How does a small antibody domain hold a surface that is greasy in the middle and polar around the rim? The target is a bacterial DUF1893 domain-containing protein. Its site centres on a strand and the loop that follows it, where Val100, Pro101, Phe102, Val104 and Ile111 offer hydrophobic surface. Around them lie Lys77, Glu81, His82, Gln98, Arg106 and Asp109, which carry charge or hydrogen-bonding groups. A good partner has to cover the first group without leaving the second unsatisfied.

The binder is a nanobody, numbered sequentially along the chain shown. It reaches the site mainly through its second and third binding loops, CDR2 and CDR3. The structures are models, and every effect on binding described here comes from a computed interface score, not from an experiment.

Target sequence: MDHLQEAVRKLSETDATFVAVNNDRIIESHERGIAPILTLLLTEPEALRGASVADKVIGKAAALLLIYAGVDHLHAKTISEHAVSVLSEHPVSYSFGQKVPFIVNRKGDGICPMEKQVLNITDPKKAFEILRVGMEL

Starting nanobody: QVQLQESGGGLVQAGGSLRLSCAASGSISSIVAMGWYRQAPGKQRELVAVILRGYTEYADSVKGRFTISRDNAKNTVYLQMDSLRPEDTAVYYCNAYSSPDDPEQYWGQGTQVTVSS

Predicted structure:
Amino acid sequence: MDHLQEAVRKLSETDATFVAVNNDRIIESHERGIAPILTLLLTEPEALRGASVADKVIGKAAALLLIYAGVDHLHAKTISEHAVSVLSEHPVSYSFGQKVPFIVNRKGDGICPMEKQVLNITDPKKAFEILRVGMEL
Amino acid sequence: QVQLQESGGGLVQAGGSLRLSCAASGSISSIVAMGWYRQAPGKQRELVAVILRGYTEYADSVKGRFTISRDNAKNTVYLQMDSLRPEDTAVYYCNAYSSPDDPEQYWGQGTQVTVSS
């Protein structure tokens, strides 16, 4: 079973929101949003390099961070139009179960705040710098 | 389950206007956003407009010409299409989007819009 298939299987079999697999490691998280990705970038910056990732919801913010982290393959159960736009301009391999116009906030009454912060950002490194500051607050 | 029923498509001359309607029924309390996609022959389906409460987003190709609105009392979304061009010719699909944590999408059957030159 390749790493992406393993990550997708783990995502579907558990209540994890994020699963990353590389040669000798499986990383699972149950945290929402971009938190799993940001935490890894801040504490283990190389952990996602070359990894295969499955995530329940990938918006533009998550996509930019995954590109910055050096992920090779990803699958989203749900992906946003904005995320597809940025992923299509990078060498990362991606697939998805469904595509939605944008990622809504948890109350369902607005656009996700993390998505707002990166609407006009295309550079993954810039996105990481901006989103890192938001998480620290 | 949610059902979406579209109406208002048809044939119109370039420069003309049409108003599409889409009524939602069924388990509609979970719907957080509604919108419109279109698919021209030989092309992929593309987002035209979407509305979530007061937030709206439009494809660049329709900004300033199309207006999306929602009547929450009727659970109906509208697309007012002004200054129509031949390149707006497509099947227009109503779309609804539920639950932010594990979203489900619902689609109408589509309504044909044909803009003659």

Each edit below is made on the reference, the best design so far, and judged against it.

### Pro103Tyr

Pro103 sits in CDR3 of the starting design, where its backbone hydrogen-bonds to target Gln98. Should Pro103Tyr be considered a gain-of-binding variant?

Yes, it is predicted to gain binding, and it becomes the reference. Tyr103 keeps the backbone bond to Gln98 and packs against target Val57, Thr78, Val100, Ile103 and Val104. Its side chain also hydrogen-bonds to the backbone of Val104. The likely reason is that a large aromatic ring covers hydrophobic surface that proline left open, while its hydroxyl finds a polar partner.

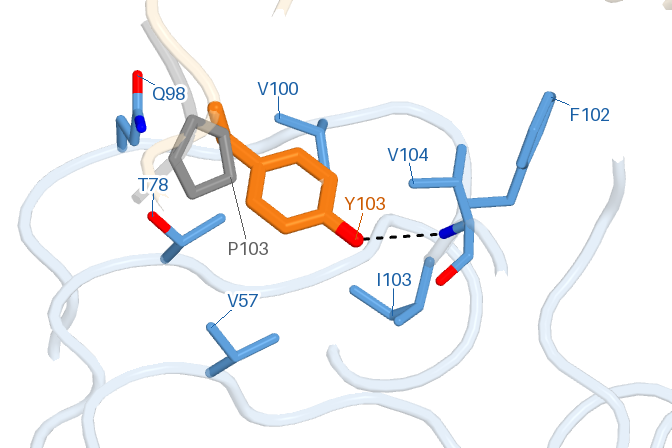
Close-up of Pro103Tyr, with the old side chain in gray, the new one in orange and target residues Val57, Thr78, Gln98, Val100, Phe102, Ile103 and Val104 in blue. Each close-up shows one of several predicted models, with close polar atoms joined by dashes; the text counts only contacts that most of the models share.

### Tyr55Ala

Tyr55, in CDR2, packs on target Phe102 and Ile111. Answer with up, down or flat: how does Tyr55Ala affect binding?

Down, by prediction, so the reference stays as it was. The model gives no reliable placement for Ala55, so there are no new contacts to read. Alanine's very small side chain probably cannot replace the surface that the tyrosine ring covered.

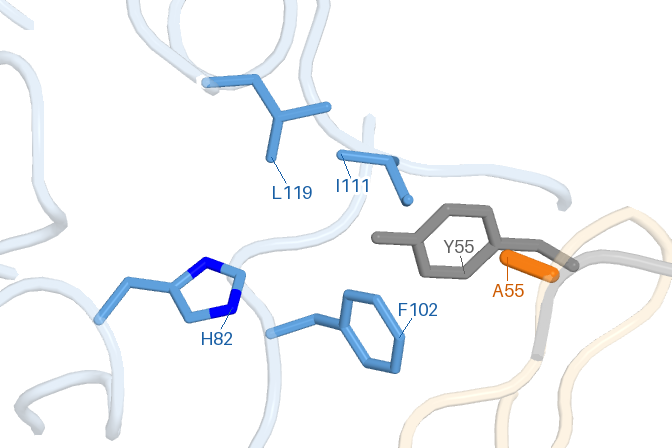
Close-up of Tyr55Ala, with target residues His82, Phe102, Ile111 and Leu119.

### Tyr103Gln

The reference now carries Tyr103, with its broad packing, its backbone bond to Gln98 and its side-chain bond to the backbone of Val104. Is Tyr103Gln likely to hurt the interaction with the target?

Yes, it is predicted to hurt it badly, and the edit is dropped. Gln103 has no dependable modelled position. Glutamine can hydrogen-bond, but it has no aromatic ring, which suggests that polarity alone does not meet the needs of this mostly hydrophobic pocket.

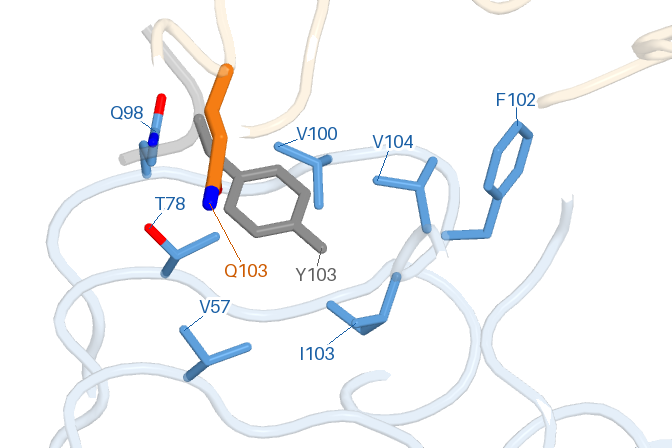
Close-up of Tyr103Gln, with target residues Val57, Thr78, Gln98, Val100, Phe102, Ile103 and Val104.

### Tyr55Trp

Back in CDR2, Tyr55 still packs on target Phe102 and Ile111. If Tyr55Trp is introduced, does binding go down?

No, it is predicted to go up, and the edit joins the reference. Trp55 keeps both contacts and extends to target Lys116 and Leu119. Nearby, binder Leu52 now meets Val104 and binder Glu57 packs on Phe102. The larger aromatic surface of tryptophan is the probable cause.

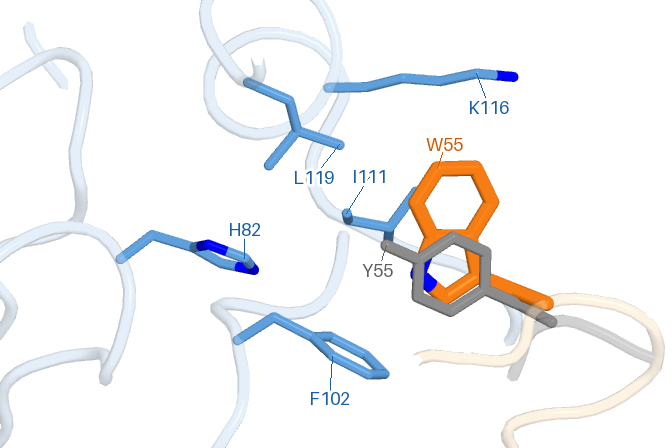
Close-up of Tyr55Trp, with target residues His82, Phe102, Ile111, Lys116 and Leu119.

### Glu57Leu

Glu57, at the far end of CDR2, hydrogen-bonds to target His82 and packs on Phe102. Is the nanobody a worse binder after Glu57Leu than the reference is?

Yes, the prediction is that it binds far worse, and Glu57 stays. Leu57 packs on His82 but no longer hydrogen-bonds to it, and binder Leu47 picks up a contact with target Glu81. Leucine has no polar group to offer the histidine, which may be why the added hydrophobic character does not pay.

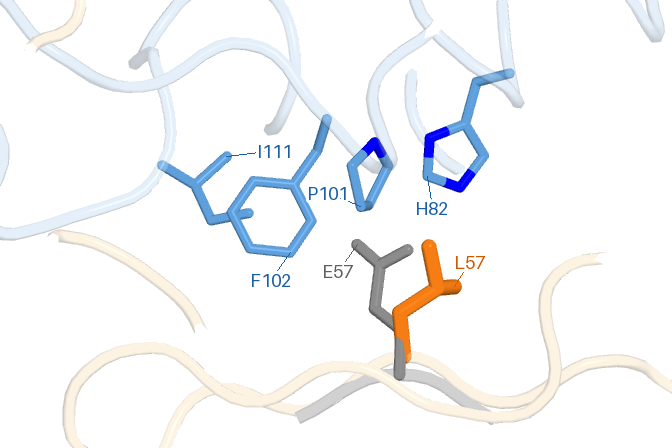
Close-up of Glu57Leu, with target residues His82, Pro101, Phe102 and Ile111.

### Tyr97Phe

Tyr97 lies at the start of CDR3. It packs on target Pro101, and its side chain hydrogen-bonds to the backbone of Phe102. The edit removes only the hydroxyl. Should Tyr97Phe be considered a gain-of-binding variant?

Yes, and the predicted gain is large, so Phe97 enters the reference. The hydrogen bond is gone, but the ring still packs on Pro101 and now also on Val104. A less polar ring may simply suit these hydrophobic neighbours better, though one added contact does not fully explain so large an effect.

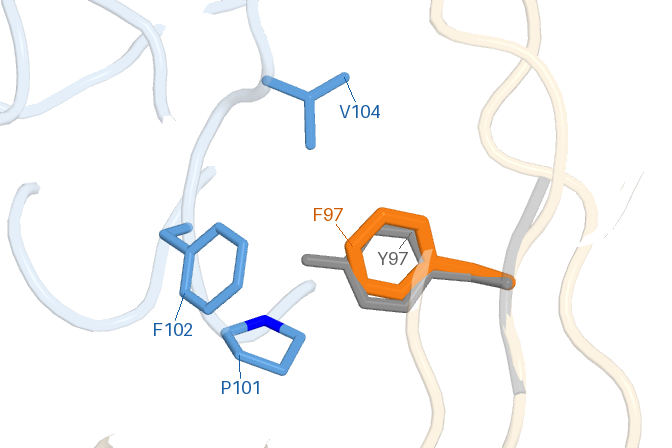
Close-up of Tyr97Phe, with target residues Pro101, Phe102 and Val104.

### Trp55Phe

Trp55 packs on target Phe102, Ile111, Lys116 and Leu119. Phenylalanine is also aromatic, but smaller. Up, down or flat: how does Trp55Phe affect binding?

Down, according to the prediction, so Trp55 remains. Phe55 holds Phe102 and Ile111 but loses Lys116 and Leu119. Elsewhere, binder Glu57 packs on His82 instead of Phe102, and binder Pro100 loses Arg106. The smaller ring most likely covers too little of the site's outer edge.

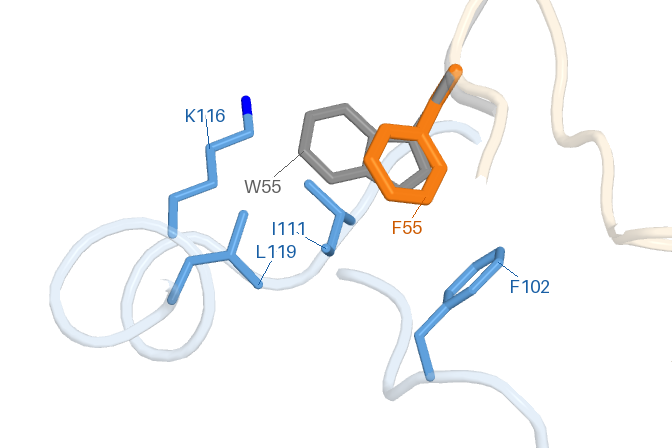
Close-up of Trp55Phe, with target residues Phe102, Ile111, Lys116 and Leu119.

### Tyr103Pro

This edit puts the starting residue back at position 103, now alongside Trp55 and Phe97. Tyr103 packs on five target residues and hydrogen-bonds to Gln98 and Val104. Is Tyr103Pro likely to hurt the interaction?

Yes, severe harm is predicted, and Tyr103 stays. Pro103 keeps the backbone bond to Gln98 but packs only on Thr78 and Val100. Its neighbour Asp102 trades a backbone bond to Gln98 for a salt bridge with target Lys77. That new charge pairing apparently does not make up for the lost aromatic side chain.

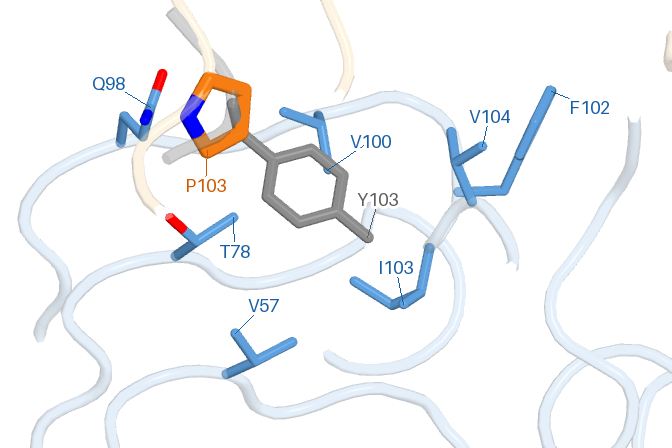
Close-up of Tyr103Pro, with target residues Val57, Thr78, Gln98, Val100, Phe102, Ile103 and Val104.

### Glu104Ala

Glu104 is next to Tyr103 in CDR3, yet it makes no lasting contact with the target. If Glu104Ala is introduced, does binding drop?

No, it is predicted to hold steady, and the reference is unchanged. Ala104 makes no lasting contact either. A side chain that does not engage the target probably has little to lose when it is trimmed.

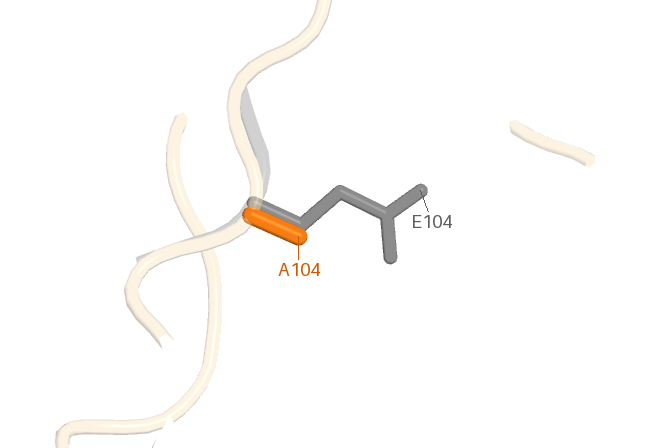
Close-up of Glu104Ala, where no target residue is close enough to be drawn.

### Pro100Trp

Pro100, in CDR3, packs on target Arg106 and Gly108. Is the nanobody a worse binder after Pro100Trp than the reference is?

Yes, it is predicted to bind worse, so Pro100 is kept. Trp100 finds no stable contact of its own. Two contacts elsewhere also vanish: binder Glu57 with Phe102, and binder Phe97 with Val104. Tryptophan may be too bulky for this spot.

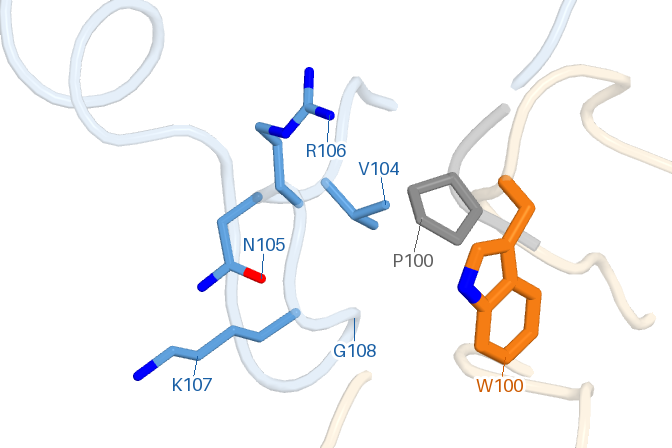
Close-up of Pro100Trp, with target residues Val104, Asn105, Arg106, Lys107 and Gly108.

### Trp55Val

Trp55 is tested again, this time against a small, branched, non-aromatic residue. The contacts at stake are Phe102, Ile111, Lys116 and Leu119. Should Trp55Val be considered a gain-of-binding variant?

No, it is predicted to lose binding, and Trp55 stays. Val55 packs only on Ile111. Valine is hydrophobic, but it seems too small to span the patch that tryptophan covers.

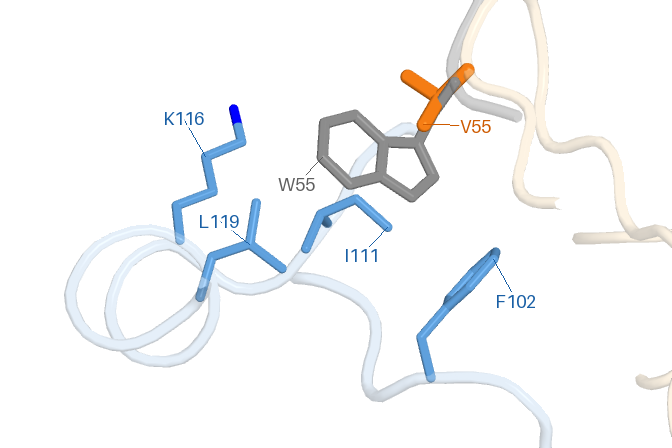
Close-up of Trp55Val, with target residues Phe102, Ile111, Lys116 and Leu119.

### Pro100His

Pro100 again packs on target Arg106 and Gly108, and the replacement is now a smaller, more polar ring than tryptophan. Up, down or flat: how does Pro100His affect binding?

Flat, by prediction, so the reference stands. His100 makes no stable contact, but binder Asp102 gains a salt bridge with target Lys77. That gain may offset the lost packing, though the contacts cannot settle the point.

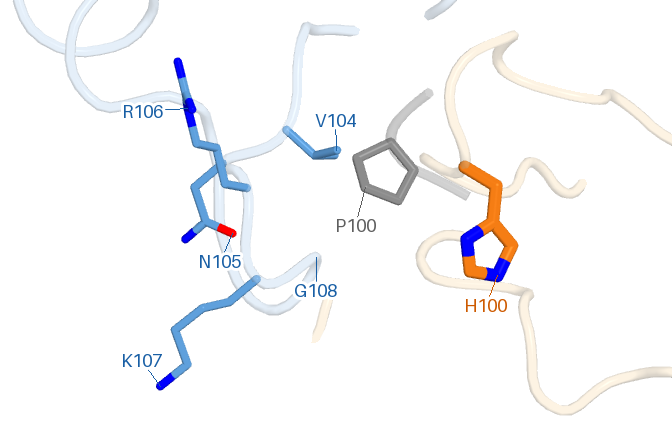
Close-up of Pro100His, with target residues Val104, Asn105, Arg106, Lys107 and Gly108.

### Glu57Ile

Glu57 still hydrogen-bonds to target His82 and packs on Phe102. Is Glu57Ile likely to hurt the interaction?

Yes, considerable harm is predicted, and Glu57 is retained. Ile57 keeps the packing on Phe102 but not the bond to His82. Binder Ala33 gains contact with Phe102, while Trp55 loses Leu119. Since packing on Phe102 survives, the missing polar partner for His82 is the more likely problem.

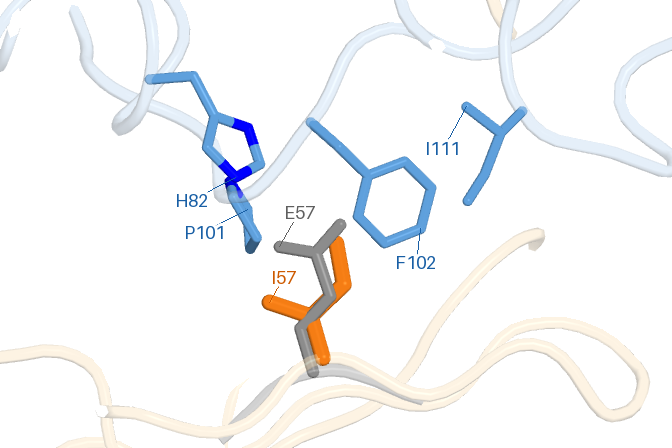
Close-up of Glu57Ile, with target residues His82, Pro101, Phe102 and Ile111.

### Tyr103Arg

Tyr103 packs on Val57, Thr78, Val100, Ile103 and Val104, with hydrogen bonds to Gln98 and Val104. Arginine is long and positively charged. If Tyr103Arg is introduced, does binding go down?

Yes, a steep drop is predicted, and the edit is not carried forward. No trustworthy position emerges for Arg103. A charged side chain is probably a poor match for such hydrophobic surroundings, and it lacks the aromatic ring too.

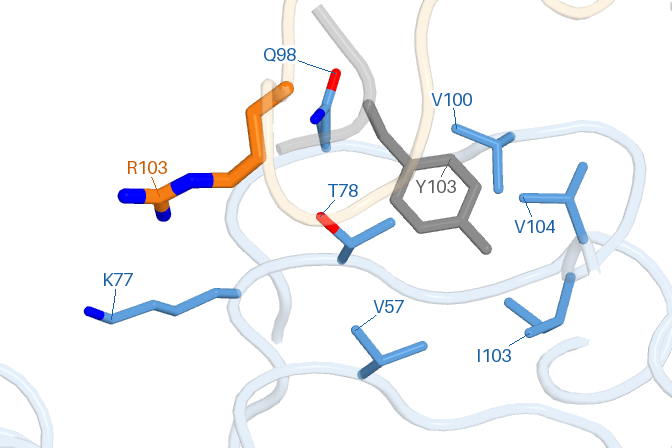
Close-up of Tyr103Arg, with target residues Val57, Lys77, Thr78, Gln98, Val100, Ile103 and Val104.

### Leu52Lys

Leu52, in CDR2, packs on target Phe102, Val104, Asp109 and Gly110. Lysine could in principle pair with Asp109. Is the nanobody a worse binder after Leu52Lys than the reference is?

Yes, it is predicted to bind far worse, so Leu52 stays. The modelled placement of Lys52 is too uncertain to interpret. A plausible reason is the cost of placing a charge beside Phe102 and Val104, which a nearby aspartate does not appear to repay.

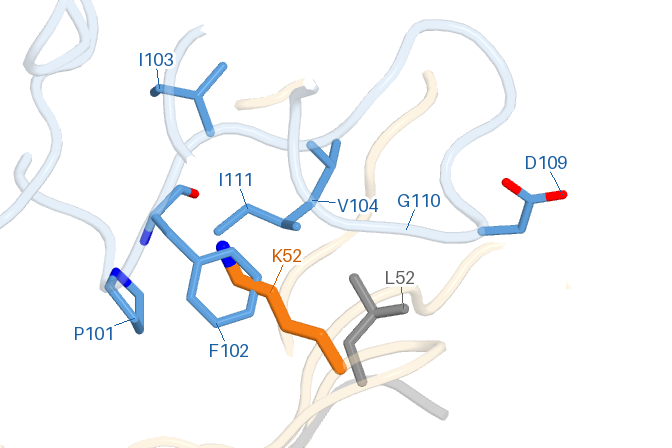
Close-up of Leu52Lys, with the variant laid onto the earlier design's pose and target residues Pro101, Phe102, Ile103, Val104, Asp109, Gly110 and Ile111.

### What the site asks for

The best design overall carries Pro103Tyr, Tyr55Trp and Tyr97Phe, and its predicted binding is far better than that of the starting nanobody.

Final nanobody: QVQLQESGGGLVQAGGSLRLSCAASGSISSIVAMGWYRQAPGKQRELVAVILRGWTEYADSVKGRFTISRDNAKNTVYLQMDSLRPEDTAVYYCNAFSSPDDYEQYWGQGTQVTVSS

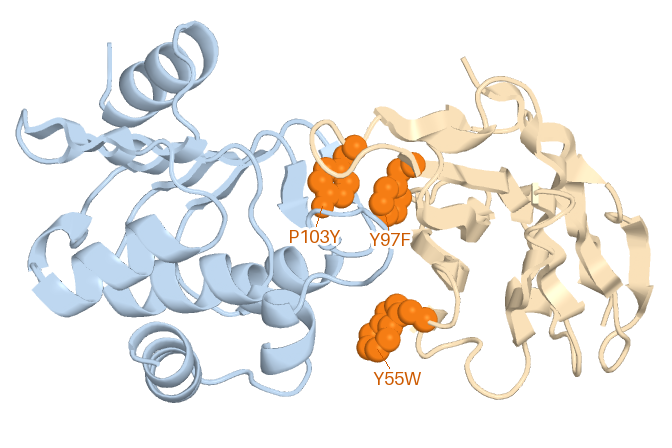
The whole final complex, with the target in pale blue, the binder in pale orange and the side chains that differ from the start as orange spheres.

The predictions favor aromatic side chains at three binder positions. Position 103 wants tyrosine: proline, glutamine and arginine all fare much worse there. Position 55 wants the breadth of tryptophan, since tyrosine, phenylalanine and valine each rank below it, and alanine ranks below tyrosine. Position 97 favors phenylalanine over tyrosine, the only comparison made there.

Position 57 needs a polar partner for target His82. Glutamate provides one, and neither leucine nor isoleucine replaces it. Position 52 should stay hydrophobic, as leucine is, and lysine is best avoided. Position 100 accepts proline or histidine but not bulky tryptophan, and position 104 appears free to vary, at least between glutamate and alanine.

Binder Val50, Arg53, Asp102 and Gln105 also touch the target in the final model, but no edit tests them, so their importance remains open. In short, the predictions favor broad aromatic cover over the hydrophobic centre and a well-matched polar group at His82, and they count against small, charged or merely polar replacements where that cover is needed.